Designing a minibinder against FlgN

The target is the flagellar protein FlgN from an Armatimonadota bacterium.

Target sequence: MDAIEPMVANLERQHALYADLDRLLQEQCDALMRRDVVALEAINERQATLAESLNTLESERQGLLGALPSPVRHLSDLVALSGDSPARERVEALCDTFPRLVESVTRLTRLNRVLAADANASATHLLELLGIGEATDYSPHTRPAARRGPCLRLDVTA

Starting binder sequence: MDLKGKSFKEILEIADELTKDFPEEVRQDVKFLLYAIQIKGDPMSGEFSEEQRKAFAEILDAVAS

Here is the predicted structure of the unmutated complex.
Amino acid sequence: MDAIEPMVANLERQHALYADLDRLLQEQCDALMRRDVVALEAINERQATLAESLNTLESERQGLLGALPSPVRHLSDLVALSGDSPARERVEALCDTFPRLVESVTRLTRLNRVLAADANASATHLLELLGIGEATDYSPHTRPAARRGPCLRLDVTA
Amino acid sequence: MDLKGKSFKEILEIADELTKDFPEEVRQDVKFLLYAIQIKGDPMSGEFSEEQRKAFAEILDAVAS
């Protein structure tokens, strides 16, 4: 129980911040479609705060790994370490919800990158019509290597 | 324009100065382009990719001309 409790608490805090990020990414999607710059600014500020908090939590999590009796690379590793302890139920709850949440954040991040590329091409056209910008279509090609969201290095897909 | 080492906030400040005499709709469009470029990047990184820096610079060069 004592050995894994800090790790479980850390992951519960990361899970909560991922839920906040998921909501922000949904708002970002809407703001991109509405071309709402005020909303995009507010979302960007909140995302920066969330990213800083998630980076701090992941650094703390990495520091906790040495206190564990074996490596933890997958959520299932933490389930194995929980045994019959009171923390087992909390670890199982993370296994039930965290993978879907990470998938949602990843999907929305990719969607918003596509929406941003489409919006950028449209805005470039408007600037061209006003005689300010060049007549250059910002490339629509999809980057094959999608970056992960926040820096969580724990594999939640297992 | 060389934007190496500039934060996104600094890029927005440069854009505000360069567009201060523009109609508000055009200023909003410029800001929207900058946010679109920013959103395509890695939110966890403190640095922009070469492609993002080039895209930011192209927008700022266009409004400065």

All structures and changes in binding described here are computational predictions, unconfirmed by measurement.

The first trial is Q28F+F32N+Q38D. On the binder's second helix, F32 sits against target L32, R35, V37, L40 and A119, Q38 hydrogen-bonds to target N44, and Q28 grazes target V37. The combination is predicted to be strongly deleterious. No reliable binding mode emerges, plausibly because a small polar asparagine cannot replace a phenyl ring on that largely hydrophobic patch.

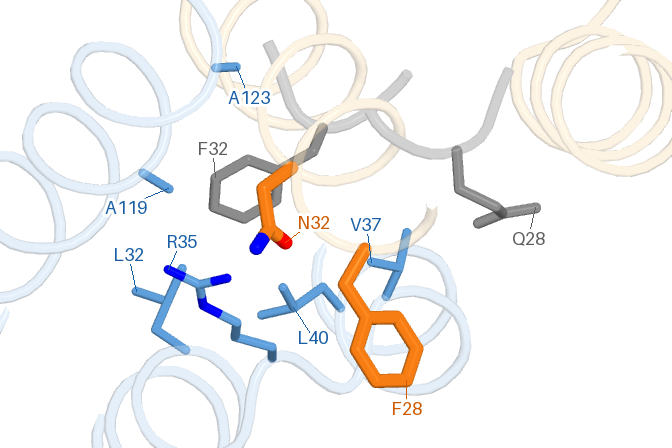
F32N and Q28F near target L32, R35, V37 and L40, with old side chains gray, new ones orange and target residues blue. Dashes in these pictures mark polar contacts in a single prediction; the description keeps to bonds found in a majority of the models.

Next comes I37S+P43Y+E51W. Binder I37 only brushes target N120, E51 brushes target Y138, and P43, in a loop, has no lasting partner. Predicted affinity is lower. Y43 reaches target R113 and W51 target P140, but binder A36 loses N120 and K40 loses A116, so the added aromatics may come at the expense of the second helix's fit.

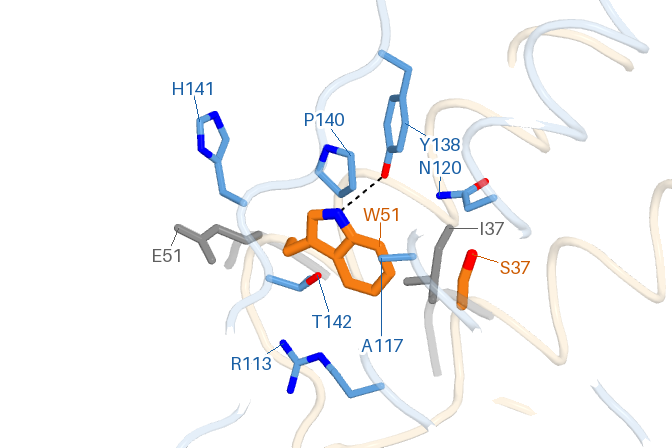
E51W and I37S with target N120, Y138 and P140.

D29W+K31Y+L33W replaces a salt bridge to target R35, a contact with target V37, and a leucine lying against target N120, A123 and L127. These swaps are expected to reduce affinity sharply. The model finds no dependable placement for the binder, perhaps because so much bulk crowds the binding face.

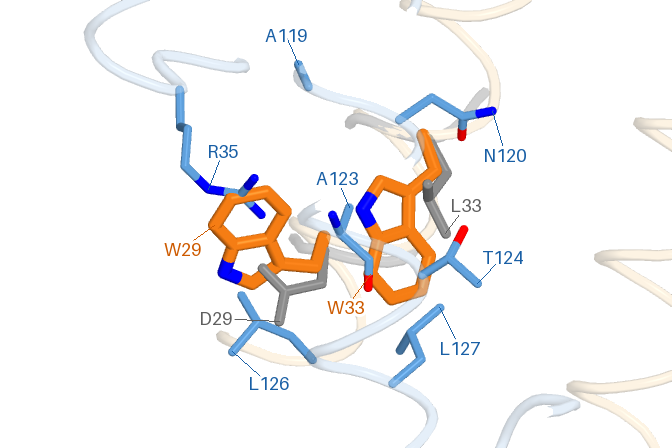
L33W and D29W, overlaid on the earlier design's pose, near target R35, N120, A123 and L127.

In T19S+I37V+K40M, binder T19 is away from the interface and I37 skims target N120, while K40 lies along target A116, A117 and Y138 and makes a backbone hydrogen bond with R113. The set is predicted to be beneficial and becomes the parent sequence. M40 covers A116, A117 and N120, although binder A36 gives up N120. An uncharged chain probably suits those alanines better than lysine, but the methionine is not tested alone.

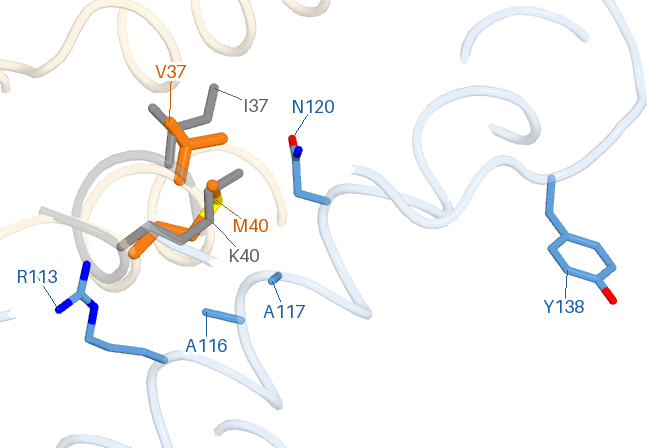
K40M and I37V with target R113, A116, A117 and N120.

F22K+D29E changes a loop phenylalanine resting on target L130 and an aspartate that now only just reaches target R35. Predicted affinity is higher, and both swaps join the parent sequence. K22 keeps the L130 contact, while E29 forms a salt bridge with R35 and lies against target H125, L126 and L129. Glutamate's extra methylene likely lets it reach the arginine and pack at the same time.

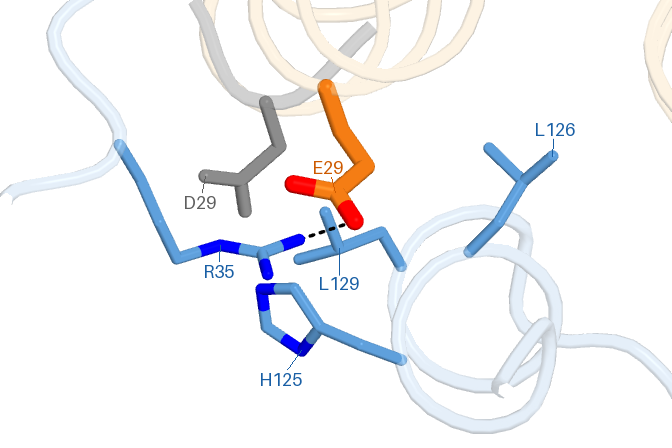
D29E with target R35, H125, L126 and L129.

M40G+M44L alters the methionine on target A116, A117 and N120, and a loop methionine lightly touching target N55. The pair is expected to reduce affinity. The binder shifts, and L44 settles among target L21, A51, L54, P150 and C151, with a backbone hydrogen bond to N55. G40 merely grazes target R113. Losing that side chain and putting glycine in a helix may outweigh the loop's gains.

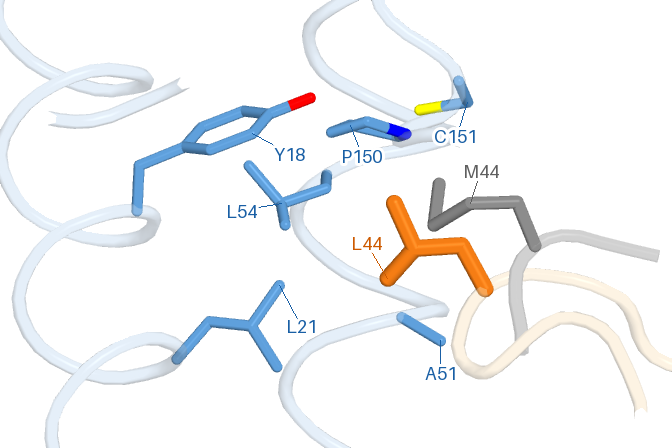
M44L near target L21, A51, L54 and P150, with the old binder overlaid on the new pose.

The next trial is F32Y+V37Q+I39N. Binder F32 occupies its hydrophobic patch, binder V37 skims target N120, and I39 nestles among target Q28, L32, N112 and A116. Predicted affinity is much lower. Y32 hydrogen-bonds to the backbone of target L32, Q37 to N120 and N39 to Q28. However, Y32 loses target V37, and N39 keeps only Q28. The hydrogen bonds apparently do not repay the lost nonpolar packing.

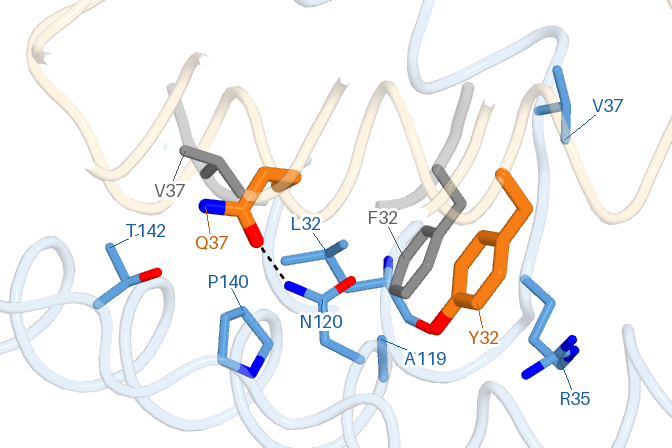
F32Y and V37Q with target L32, R35, V37 and N120.

E29D+V37I restores two starting residues, replacing the glutamate paired with target R35 and the valine beside target N120. The reversal is predicted to be deleterious. I37 touches as little as valine does, whereas D29 keeps only target L126 and loses the salt bridge. This supports the idea that chain length matters at position 29.

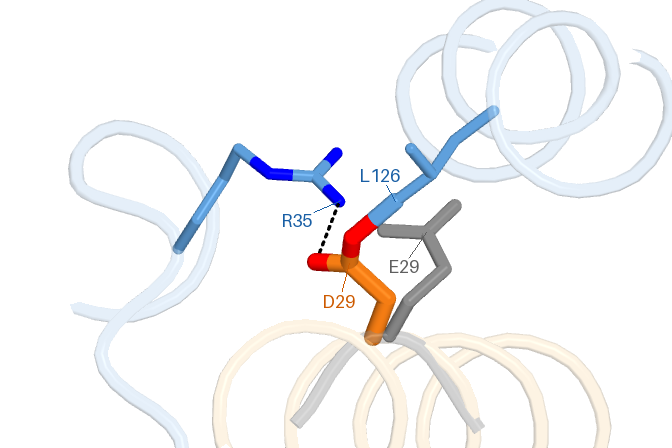
E29D near target R35 and L126, with the old binder overlaid on the new pose.

With E25R+F32W+Q38M, the binder exchanges a glutamate resting on target L129, the phenylalanine on the patch around target L32, and the glutamine bonded to target N44. A large drop in affinity is predicted. R25 finds no stable partner, M38 touches N44 without the hydrogen bond, and W32 retains only R35 and A119. The indole seems too large for this site, and a new salt bridge from binder K31 to target E41 does not compensate.

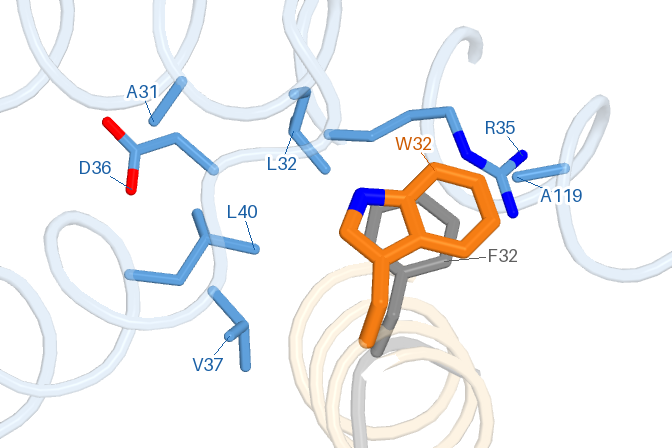
F32W with target L32, R35, V37, L40 and A119.

K22M+L33Y+E58D involves binder K22 on target L130, L33 now on target L126, and a third-helix glutamate with no regular contact. The set is predicted to be strongly deleterious. The binder repositions, with M22 still on L130, Y33 against target N120, A123 and L127, and D58 close to the target's own E58. The larger ring may force the move, and the neighboring negative charges probably add a penalty.

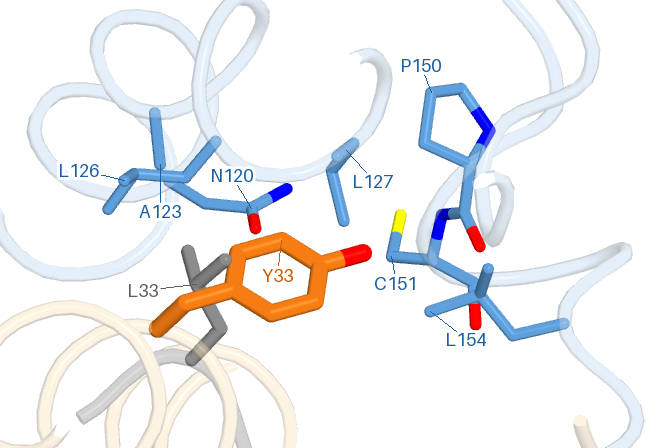
L33Y with target N120, A123, L126 and L127.

In F32Y+Y35W+I59V, binder F32 is on its usual patch, Y35 lies across target L40, E41 and N44, and I59 brushes target N120 and L126. Predicted affinity is lower. W35 and V59 keep their predecessors' partners, but Y32 again trades target V37 for a hydrogen bond to the L32 backbone, and binder Q38 loses its bond to N44. Enlarging these rings may disturb an already close fit.

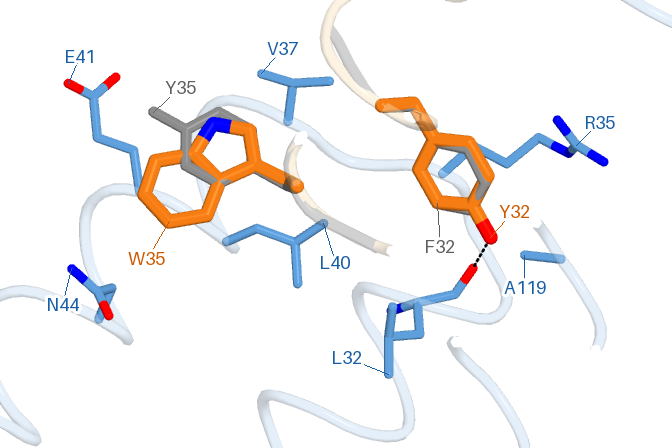
F32Y and Y35W near target L32, V37, L40 and N44, with the old binder overlaid on the new pose.

E29L+A36V+I39M replaces the salt bridge to target R35, an alanine against target A116, and the isoleucine among target Q28, L32, N112 and A116. This is expected to reduce affinity greatly. In a shifted pose, L29 lies on target A123, L126 and L127, V36 adds N120, M39 keeps only Q28 and L32, and binder Y35 leaves target L40. Hydrophobicity seems a poor substitute for charge pairing and shape.

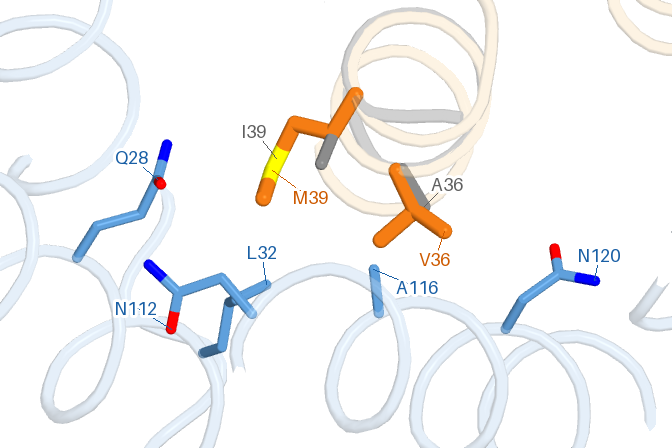
I39M and A36V near target Q28, L32, A116 and N120, with the old binder overlaid on the new pose.

F48L+A55L+F56M changes a loop residue and two third-helix residues, of which only A55 touches the target, faintly, at N120. The swaps are expected to enhance affinity and are carried into the parent sequence. None of the new side chains holds a target contact, though binder M44 gains target L54. The contacts do not really explain the result; altered packing within the binder is one possibility.

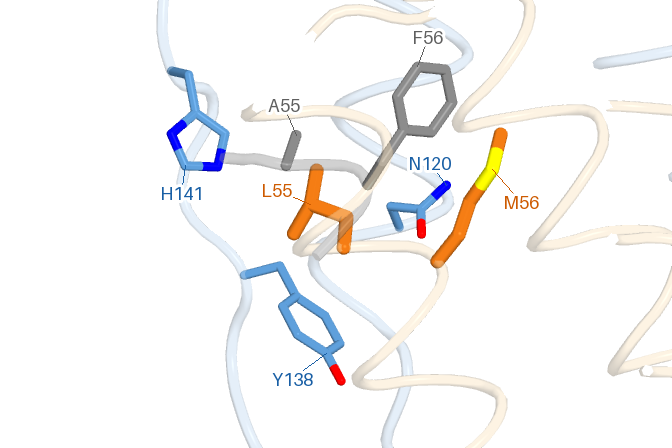
A55L and F56M with target N120, Y138 and H141.

E29H+L55V+E58L takes the binder's glutamate off target R35, H125, L126 and L129, and changes two residues without lasting target partners. Predicted affinity is lower. V55 picks up target Y138 and L58 target T136, but H29 only skims R35 and L126. The missing salt bridge and its surrounding packing are the likeliest cost.

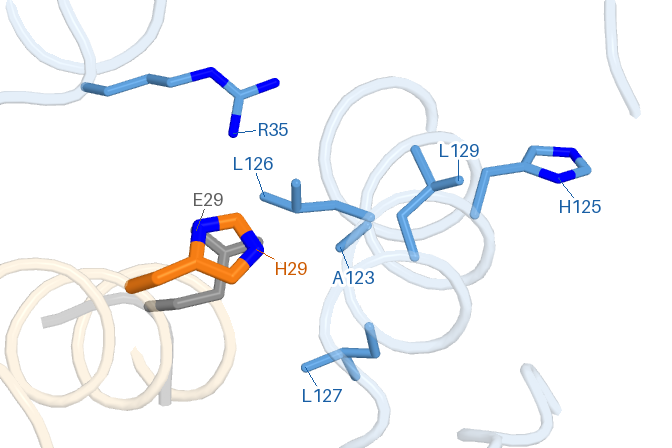
E29H with target R35, H125, L126 and L129.

E29F+Y35K replaces that same glutamate and the tyrosine spanning target L40, E41 and N44. The pair is predicted to be strongly deleterious. F29 lies on target A123, L126 and L127 and cannot pair with R35. K35 touches only E41, with no salt bridge, and binder Q38 loses its bond to N44. Both swaps probably contribute.

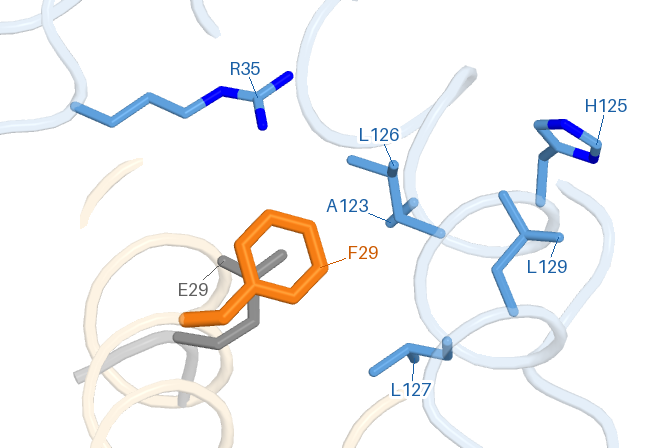
E29F with target R35, A123, L126 and L127.

F32Y+L55F adds a hydroxyl to the ring on target L32, R35, V37, L40 and A119, and enlarges a leucine that makes no regular target contact. Predicted affinity is far lower. The pose changes, with F55 meeting target L11, Q14, E58, R61 and F98. Y32 loses target L32, and binder A36, Q38 and M44 lose their links to A116, N44 and A51, respectively. The new patch apparently cannot make up for the disrupted one.

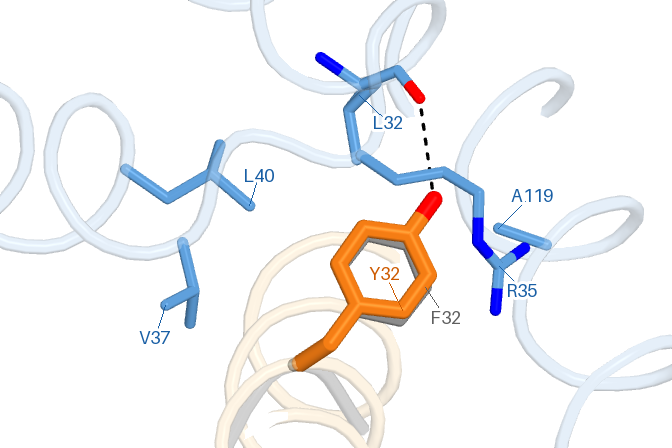
F32Y with target L32, R35, V37, L40 and A119.

The best design overall carries T19S+F22K+D29E+I37V+K40M+F48L+A55L+F56M. Its predicted affinity is much higher than that of the starting binder, and its interface is modelled with confidence.

Final binder sequence: MDLKGKSFKEILEIADELSKDKPEEVRQEVKFLLYAVQIMGDPMSGELSEEQRKLMAEILDAVAS

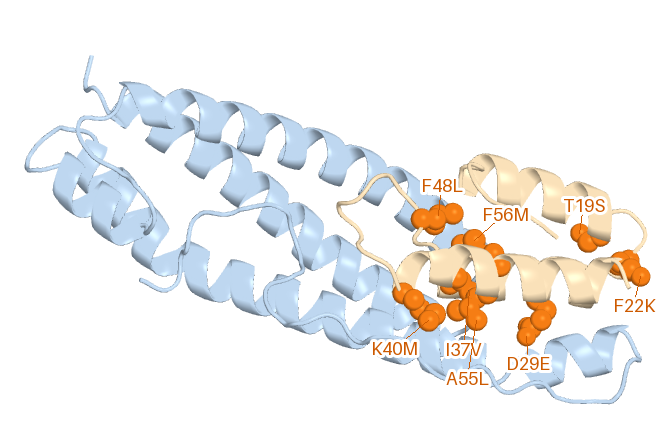
The final complex, with the target pale blue, the binder pale orange and side chains that differ from the start as orange spheres.

For this target, the predictions favor a binder whose second helix carries the interface, though swaps were always tested in groups and individual preferences are inferences. Binder position 29 is best served by glutamate, which pairs with target R35 while packing on H125, L126 and L129. Position 32 favors phenylalanine on the patch around target L32, V37 and L40, and position 39 favors isoleucine between target Q28, L32, N112 and A116. Binder Y35 and Q38 supply a ring and a hydrogen bond at target N44, while L33, A36 and M40 give nonpolar cover around target A116, A117, N120 and L126. The following loop extends the interface through M44 on target A51, L54 and P150.

The predictions disfavor a shorter or uncharged residue at binder position 29, a polar or larger one at 32, aromatics at 33, glycine at 40 and asparagine at 39. Extra hydrogen bonds and peripheral contacts are not expected to help when they cost the second helix its fit.